Fitting a nanobody to the DUF4258 domain-containing protein from Entotheonella

An acidic surface with hydrophobic patches poses an awkward chemical problem. Its carboxylates can form salt bridges but are costly to strip of water, while its nonpolar groups need close packing and its exposed backbone needs well-aligned hydrogen bonds. A nanobody faced this mixture on the DUF4258 domain-containing protein from Entotheonella. All structures and binding effects here were computed, and would need confirming by experiment.

Target sequence: MERGMLDYDFIWDEEPGGNVDHIAEHDLTPEDVIYAFHHVERYTTSRSSGLPALIGETPEGDLMFVAYTEIDVTTVYVRTAYRI

Starting nanobody: QVQLQESGGGLVQAGGSLRLSCAAAGRTDSIAIMGWFRQAPGKEREFVGTMRLSTGSTYYADSVKGRFIISRDNAKNTVYLQMNSLKPEDTAVYYCAAIEGIAIGVRRLIYWGQGTQVTVSS

Backbone model:
């Protein structure tokens, strides 16, 4: 099985002000973001932060923008996410 | 439940070195990754580097590669950040982070220390 088909571990900070709260401001859950990582339309870069990013589908079929940090080769910390 | 305590921060001139320590206590047997993030005033917390504890493999942000080195002392549940060739841009509060190896559902949790200030003067 090739590592290029990445199945990332996702890191969630559930304390007040963490990334879970951050995406909840946009009515998204960690599960929504993980779904988008498995339904990627394209990879890109965040213009505001320079971080890696992607555009993927929500479970409802809308598009989502996700900016994230790779903290090792299989692990990501989600910085922000919102519907487009 | 994991408690993280950073130490070793301070004031240093540009070009200097500093070594940070992070001691982990509590339920440390489930921690898979330890590492460092930093936050400068008015900026978001940014990734610095990590070590996967099972392998010792390290991973660094591009801005610190070749200057910062993560190491550990397994007997003391302690991870270190050796910071060399420091620049004013490295000025920040440095946070130790610990990441659990066992997810609850699809979620893998991160724990933070309280932070230690590093100030690099020119």
């Amino acid at each position: 099985m090739e590592r290029g088909m990445l199945d990332y571990d996702f890191i969630w900070d559930e304390e007040p002000g963490g990334n879970v709260d951050h995406i909840a401001e946009h009515d998204l859950t960690p599960e929504d973001v993980i779904y988008a990582f498995h339904h990627v339309e394209r990879y890109t870069t965040s213009r505001s932060s320079g971080l890696p990013a992607l555009i993927g589908e929500t479970p409802e079929g809308d598009l989502m923008f996700v900016a994230y940090t790779e903290i090792d080769v299989t692990t990501v910390y989600v910085r922000t996410a919102y519907r487009i | 439940q994991v408690q993280l305590q950073e130490s070793g921060g301070g004031l240093v001139q540009a070009g200097g070195s500093l070594r940070l320590s992070c001691a982990a206590a509590g339920r440390t047997d489930s921690i898979a990754i330890m590492g460092w993030f930093r936050q400068a005033p008015g900026k978001e917390r940014e990734f610095v580097g990590t070590m996967r504890l099972s392998t010792g493999s390290t991973y660094y942000a591009d801005s610190v590669k070749g200057r910062f080195i993560i190491s550990r002392d397994n007997a003391k549940n302690t991870v270190y950040l050796q910071m060399n060739s420091l620049k004013p841009e490295d000025t920040a509060v440095y946070y130790c982070a610990a990441i659990e190896g066992i997810a609850i559902g699809v979620r893998r949790l991160i724990y933070w220390g309280q932070g230690t200030q590093v100030t690099v003067s020119s």

Residues are numbered sequentially along each chain, not by an antibody scheme. In the starting model, the binder's CDR3 lay along the target strand from Asp9 to Trp12 and reached the helical residues Pro30, Glu31 and Ile34. CDR2 and the nearby framework covered the target's Thr69 to Thr75. Each mutant was made from the running best, initially this design, and compared with it.

R107Q+L109F in the binder's CDR3 was expected to raise affinity for the target. Arg107 had packed on the target's Trp12 and Pro30 and formed salt bridges with Glu14 and Glu31. Gln107 gave up the charge, hydrogen-bonded to Glu31 and packed on Trp12 and Ile34, while Phe109 added Trp12 to the leucine's contact with Glu14. The binder's Val106 also gained a backbone hydrogen bond with the target's Phe10. Better strand pairing may have outweighed the lost salt bridges, though neither mutation could be credited alone. This mutant became the running best.

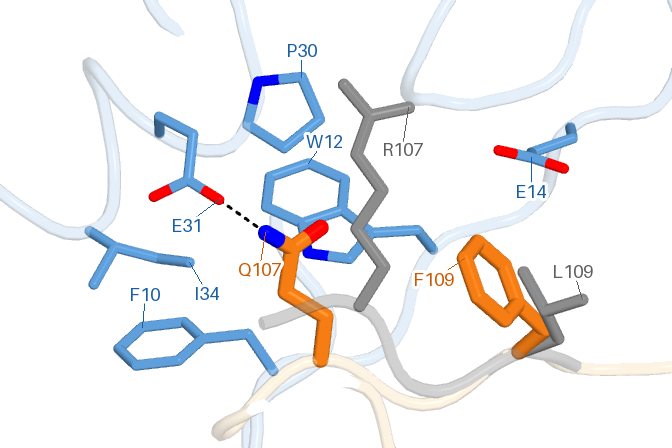
R107Q+L109F near the target's Phe10, Trp12, Glu14, Pro30, Glu31 and Ile34, with old side chains gray, new ones orange and target residues blue. Only one of the repeated predictions is pictured each time, with dashes for its possible hydrogen bonds; the discussion ignores those that don't recur across predictions.

When R52K+Y59H was assessed, the binder was predicted to underperform the running best by a wide margin. In CDR2, Arg52 had formed a salt bridge with the target's Asp72 and a hydrogen bond to Thr75, and Tyr59 had lain across Glu70 to Val73, hydrogen-bonding to Glu70. The mutant could not be placed reliably, so its contacts were unknown. Lysine offers fewer hydrogen-bonding directions than arginine and histidine less surface than tyrosine, so either could have mattered.

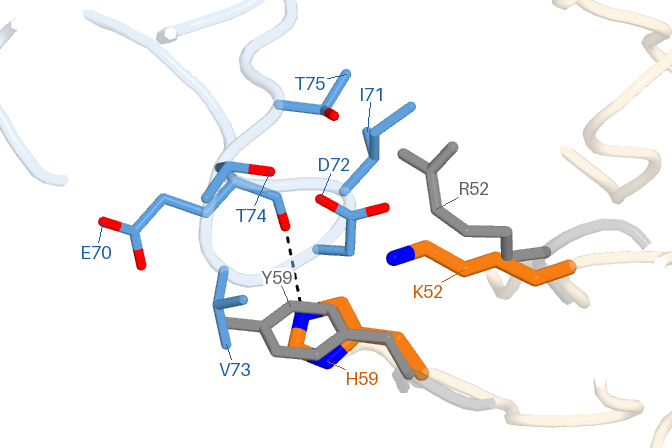
R52K+Y59H beside the target's Glu70 to Thr75.

Introducing Y59N+R108Y gave much looser predicted binding. Again no dependable complex emerged. The mutations removed both the binder's ring over the target's Glu70 to Val73 and the CDR3 arginine that had packed on Asp9 and Ile11 and formed a salt bridge with Asp9. Disturbing two separate patches may have been too much.

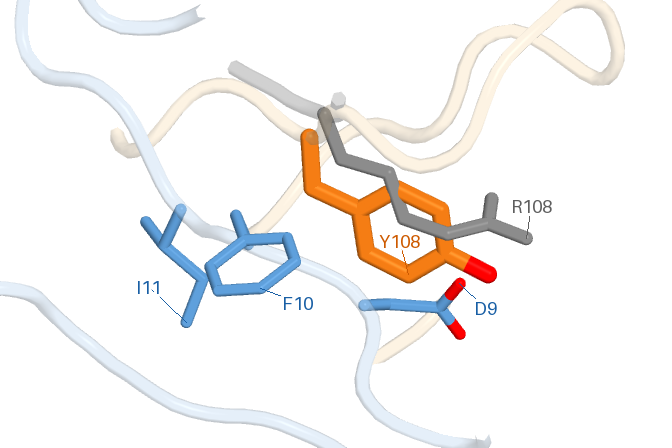
R108Y with the target's Asp9, Phe10 and Ile11.

F109K rendered the binder less potent in the prediction. Phe109 had packed on the target's Trp12 and Glu14, whereas lysine only grazed Trp12 and formed no salt bridge with the nearby glutamate. The binder's Gln107 gained a hydrogen bond to Glu14 but left Ile34, and Val106 lost its hold on Phe10. Position 109 seemed to need nonpolar packing more than a complementary charge.

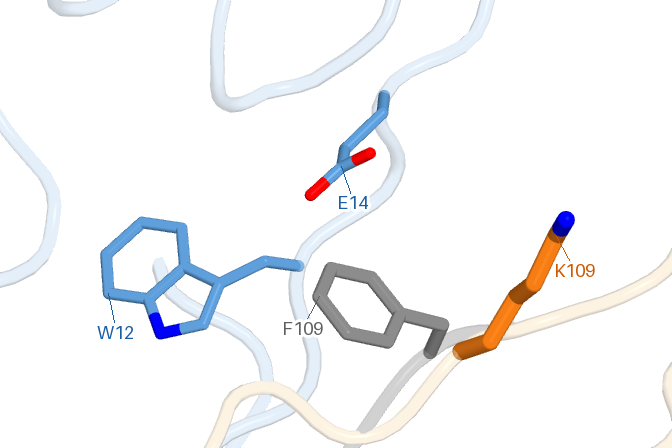
F109K next to the target's Trp12 and Glu14.

I31T+V106N in the binder was expected to increase affinity. Position 31, in CDR1, made no lasting target contact with either side chain. Asn106 kept the backbone hydrogen bond with the target's Phe10 but gave up valine's packing on Phe10 and Ile34, and the binder's Gln107 gained a hydrogen bond to Trp12. A small polar residue may have let the loop settle better against the strand, although an indirect effect of Thr31 remained possible. Both mutations were carried forward.

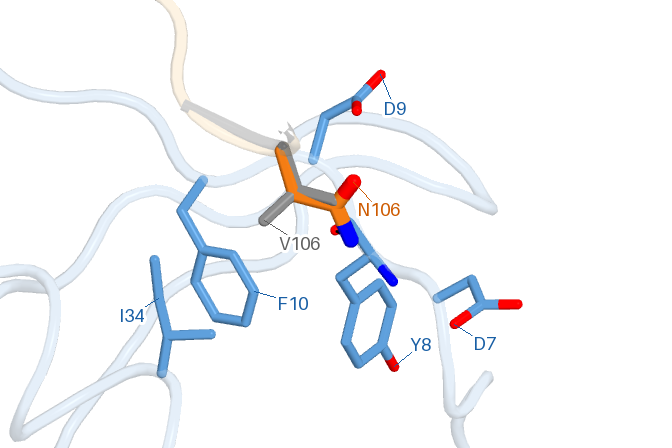
V106N among the target's Asp7 to Phe10 and Ile34.

With Y59F+R108Y, the modelled binder underperformed the running best. Phe59 preserved the packing on the target's Glu70 to Val73 but had no hydroxyl to bond with Glu70. Tyr108 retained the packing on Asp9 and Ile11 and the backbone bonds with Phe10 and Trp12, but lost the salt bridge. Either missing polar contact could have contributed. Since Tyr108 gave a credible complex here, the earlier collapse probably owed much to Asn59.

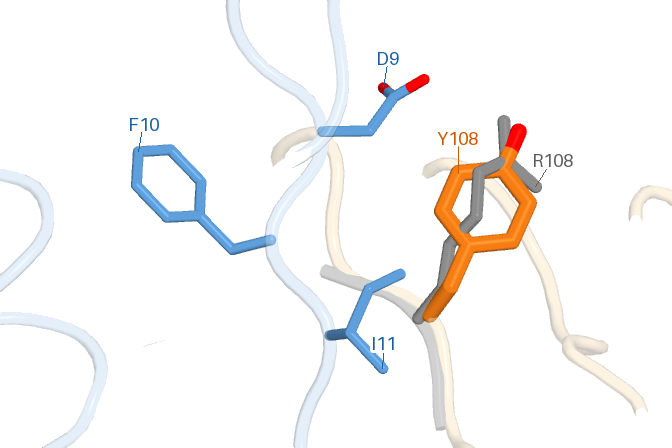
R108Y against the target strand at Asp9, Phe10 and Ile11.

On introducing I99L+N106H, what the model showed was far looser binding. In CDR3, Leu99 packed on the target's Ile11 as isoleucine had, and His106 kept the Phe10 backbone bond while adding packing and a hydrogen bond to Asp7. However, the binder's Gln107 lost its bond to Glu31, and Arg108 came off Ile11. The new contact may have come at the price of the loop's overall fit, or leucine's different branching may have disturbed it.

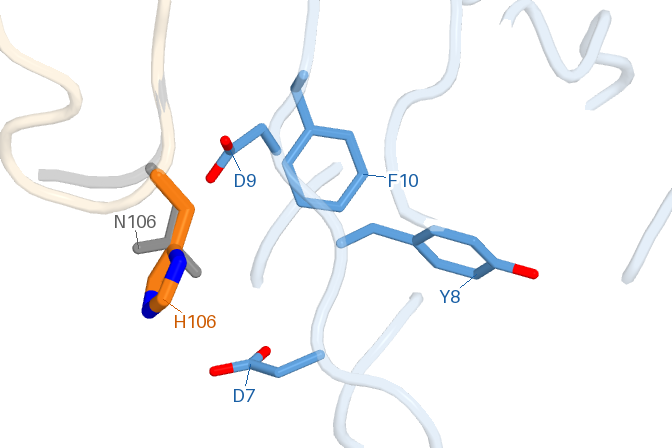
N106H alongside the target's Asp7, Tyr8, Asp9 and Phe10.

Y59R+I110L made the binder far less potent by prediction, and left it without a trustworthy placement. Arginine might seem suited to the target's Glu70 and Asp72, but it replaced a ring that also covered Ile71 and Val73. In CDR3, Ile110 had packed on the target's Ile11, Asp13 and Tyr77 and made a backbone bond with Trp12. Its beta-branched shape favors an extended backbone more than leucine's does, so either mutation was a plausible cause.

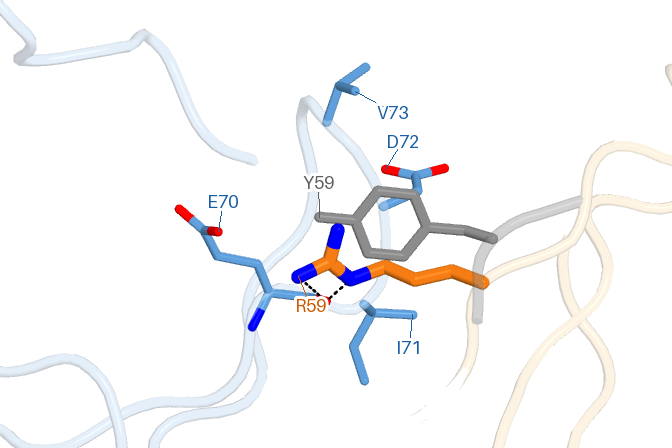
Y59R facing the target's Glu70, Ile71, Asp72 and Val73.

I33R in the binder's CDR1 was expected to lower affinity sharply. Ile33 had only brushed the target's Asp72 and Thr75, while arginine packed on Asp72 and formed a salt bridge with it. Meanwhile the binder's Tyr59 lost Val73, Gln107 lost its bond to Glu31, and Ile110 lost Tyr77. Asp72 already had a partner in the binder's Arg52, and a second long cation there may have shifted the whole nanobody.

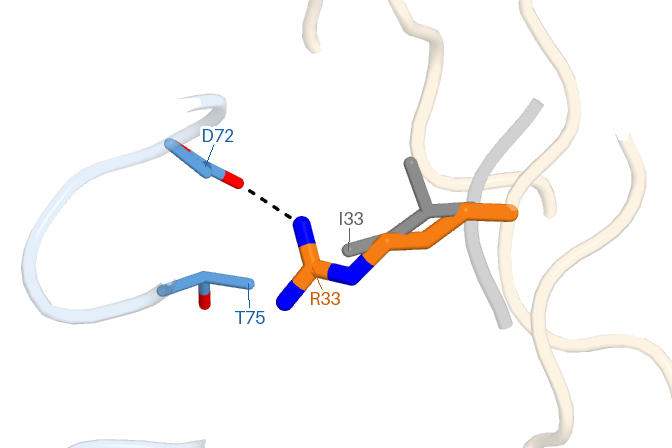
I33R near the target's Asp72 and Thr75.

Assessed with R108I+F109I, the binder fell far below the running best in the calculation. Ile108 kept the backbone bonds and the packing on the target's Ile11 but lost Asp9 entirely, and Ile109 hardly reached Trp12 and left Glu14. The binder's Gln107 and Ile110 both lost hydrogen bonds to Trp12. The two short, branched side chains apparently fitted this stretch poorly.

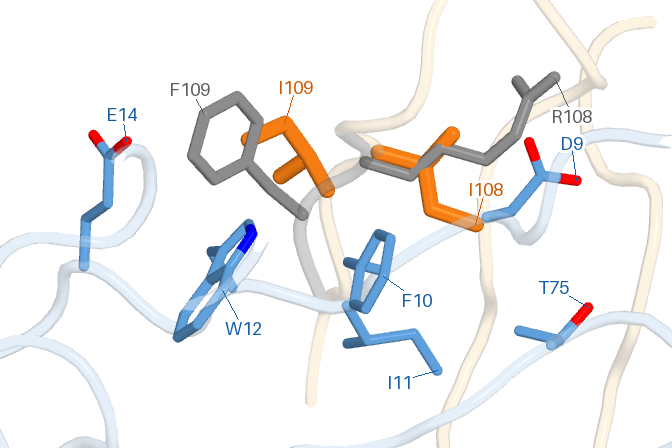
R108I+F109I with the target's Asp9 to Trp12, Glu14 and Thr75.

Introducing Q107Y+R108A led to looser computed binding. Tyr107 packed on the target's Trp12 and Ile34 as glutamine had, added Pro30 and kept a hydrogen bond to Glu31, though not the one to Trp12. Ala108 retained only the backbone bonds, giving up the side-chain contacts with Asp9 and Ile11. That loss could have masked a benefit from the tyrosine, but this pair could not separate the two.

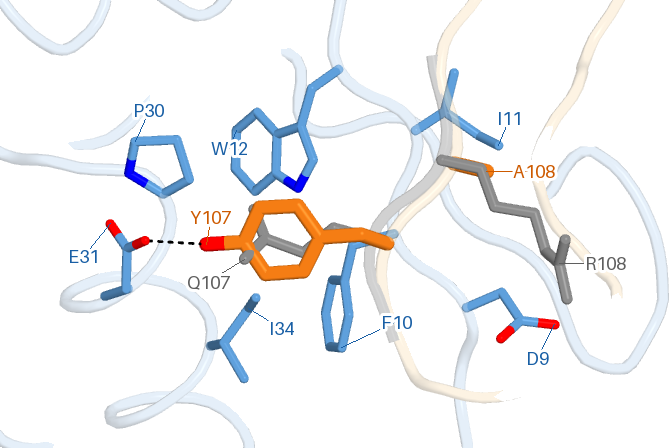
Q107Y+R108A amid the target's Asp9 to Trp12, Pro30, Glu31 and Ile34.

A32I left the binder about as potent as before in the prediction. Neither side chain at this CDR1 position made sustained contact with the target, so the extra bulk had nothing there to pack on. The binder's Asn106 picked up packing on the target's Phe10 without evident benefit, and the mutation was not kept.

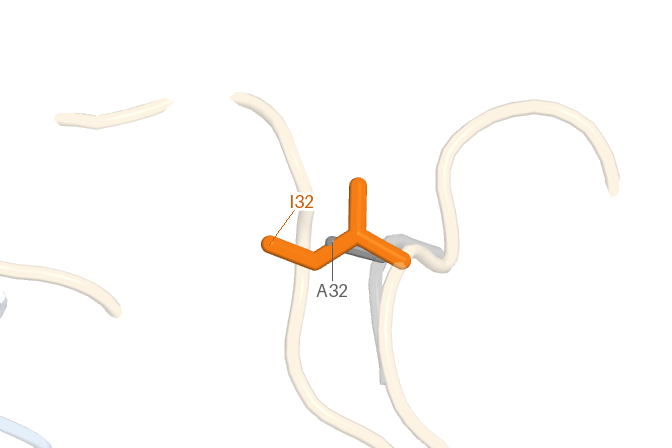
A32I, with no target residue close enough to be drawn.

F109L in the binder was expected to raise affinity. The restored leucine packed on the target's Trp12 and Glu14 just as phenylalanine had, so the contacts did not explain the gain. Leucine may have offered enough reach with less bulk. The result suggested that the first mutant's advantage had come from R107Q, although the loop had changed since then. Leu109 joined the running best.

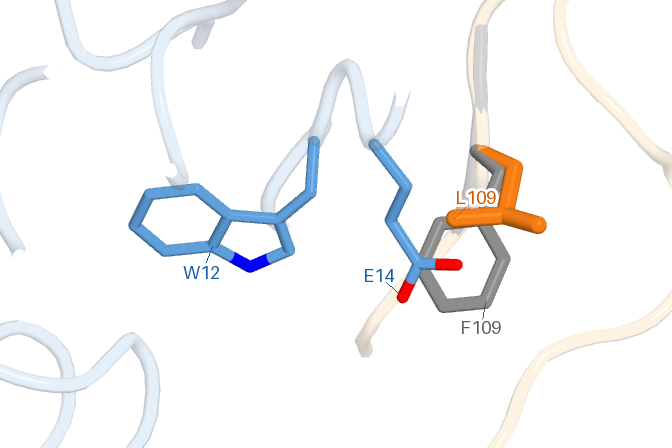
F109L beside the target's Trp12 and Glu14.

When I33R+G105P was assessed, the binder was predicted to underperform the running best. Arg33 again formed a salt bridge with the target's Asp72, and in CDR3, Pro105 lost glycine's glancing contact with Ile34. The binder's Tyr59 lost packing on Glu70 and Val73, and Gln107 lost its bond to Glu31, much as with the earlier arginine.

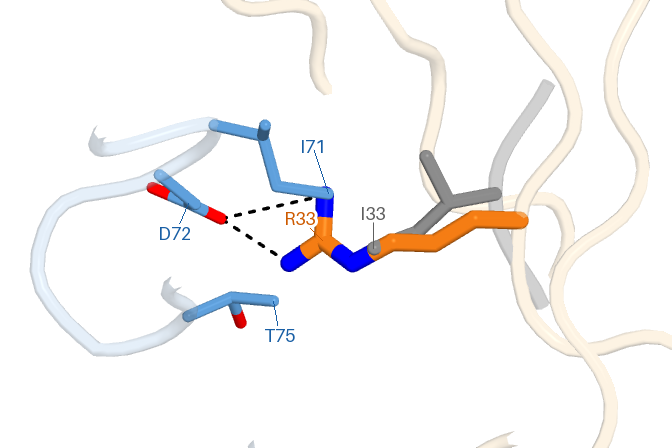
I33R with the target's Ile71, Asp72 and Thr75.

Introducing I33R alone into the same design gave much looser predicted binding. Arginine hydrogen-bonded to the target's Thr75 as well as pairing with Asp72, yet the binder's Tyr59 and Gln107 suffered the same losses. Proline was therefore not needed for the damage, and may even have softened it. Arg33 seemed to win its local contacts at the expense of better ones elsewhere.

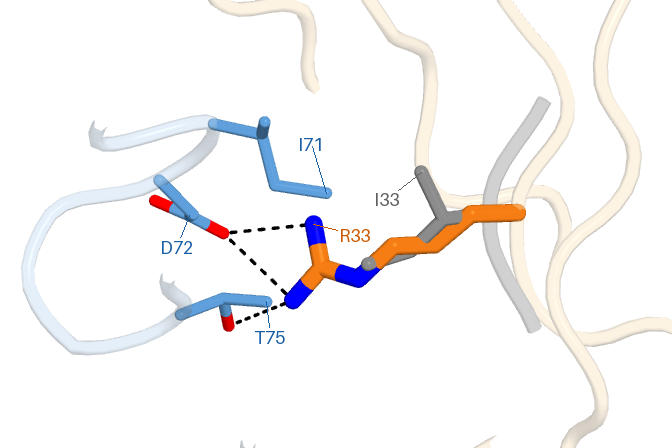
I33R by the target's Ile71, Asp72 and Thr75.

A32K+Q107Y rendered the modelled binder less potent. Lys32, like alanine, made no persistent target contact. Tyr107 packed on the target's Trp12, Glu14 and Pro30 and hydrogen-bonded to Glu14, replacing glutamine's bonds to Trp12 and Glu31 and its packing on Ile34. The binder's Leu109 also lost Trp12. The cost could have come from this rearrangement or indirectly from the lysine.

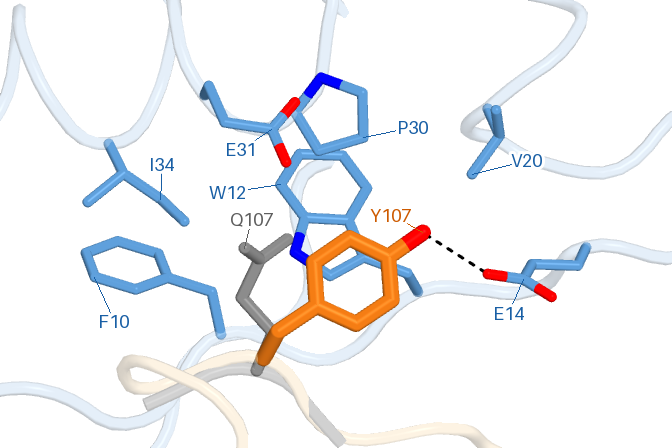
Q107Y surrounded by the target's Phe10, Trp12, Glu14, Val20, Pro30, Glu31 and Ile34.

L109Y+I110M in the binder was expected to reduce affinity greatly. Tyr109 still packed on the target's Trp12 and Glu14, and Met110 kept isoleucine's contacts with Ile11, Asp13 and Tyr77 and its backbone bond with Trp12. The unchanged partners left the drop unexplained. A bulkier ring at 109 or a more flexible chain at 110 may have fitted less snugly.

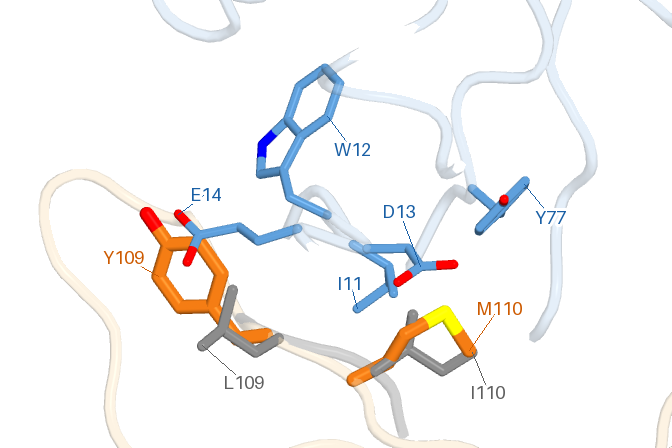
L109Y+I110M against the target's Ile11 to Glu14 and Tyr77.

With Q107Y+R108M, the binder was predicted to outperform the running best. Tyr107 exchanged glutamine's hydrogen bonds for one to the target's Glu14 and packed on Trp12 and Pro30. Met108 lost the salt bridge and the Ile11 contact but still packed on Asp9 and kept both backbone bonds. The binder's Ile33 gained packing on Ile71 and Thr75, and Asn106 on Phe10, while Leu109 lost Trp12. Because Tyr107 had also appeared in two losing mutants, its value apparently depended on its partners. Methionine may have suited it by preserving arginine's long, unbranched shape. Both mutations were kept.

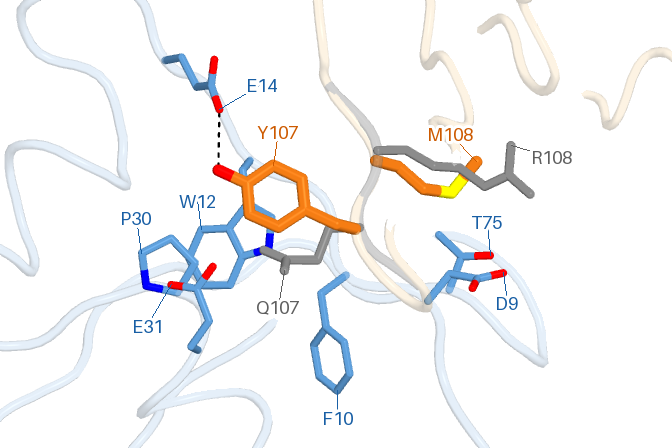
Q107Y+R108M among the target's Asp9, Phe10, Trp12, Glu14, Pro30, Glu31 and Thr75.

This mutant was the best design overall, differing from the start by I31T+V106N+R107Y+R108M. It was predicted to bind far better than the starting nanobody, with a confidently modelled interface.

Final nanobody: QVQLQESGGGLVQAGGSLRLSCAAAGRTDSTAIMGWFRQAPGKEREFVGTMRLSTGSTYYADSVKGRFIISRDNAKNTVYLQMNSLKPEDTAVYYCAAIEGIAIGNYMLIYWGQGTQVTVSS

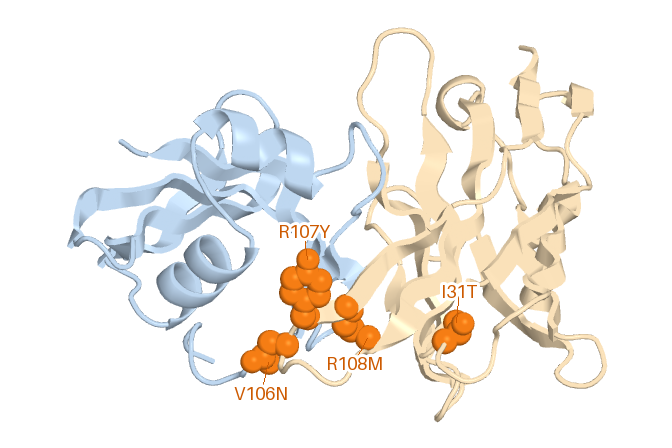
The whole final complex, with the target pale blue, the binder pale orange and side chains that differ from the start as orange spheres.

For this target, the predictions favored a CDR3 whose backbone paired with the target's Tyr8, Phe10 and Trp12 through binder positions 106, 108 and 110. The preferred side chains were a small polar asparagine at 106, tyrosine at 107 together with a long, neutral methionine at 108, leucine at 109, and isoleucines at 99 and 110 against the target's Ile11. At the second patch, the best models retained the binder's Arg52 against Asp72 and Thr75, Tyr59 across Ile71 to Val73, and Ile33, Phe47 and Thr50 around Ile71. Those retained residues were mostly changed only in pairs or not at all, so their individual importance was less certain.

The predictions argued against arginine at binder position 33 and lysine at 109 and, more tentatively, against replacing Tyr59 or Ile110 or shortening the side chain at 108. Despite the target's acidity, added positive charge never gave a predicted gain, and the best design had shed two arginines in favor of backbone pairing and neutral packing.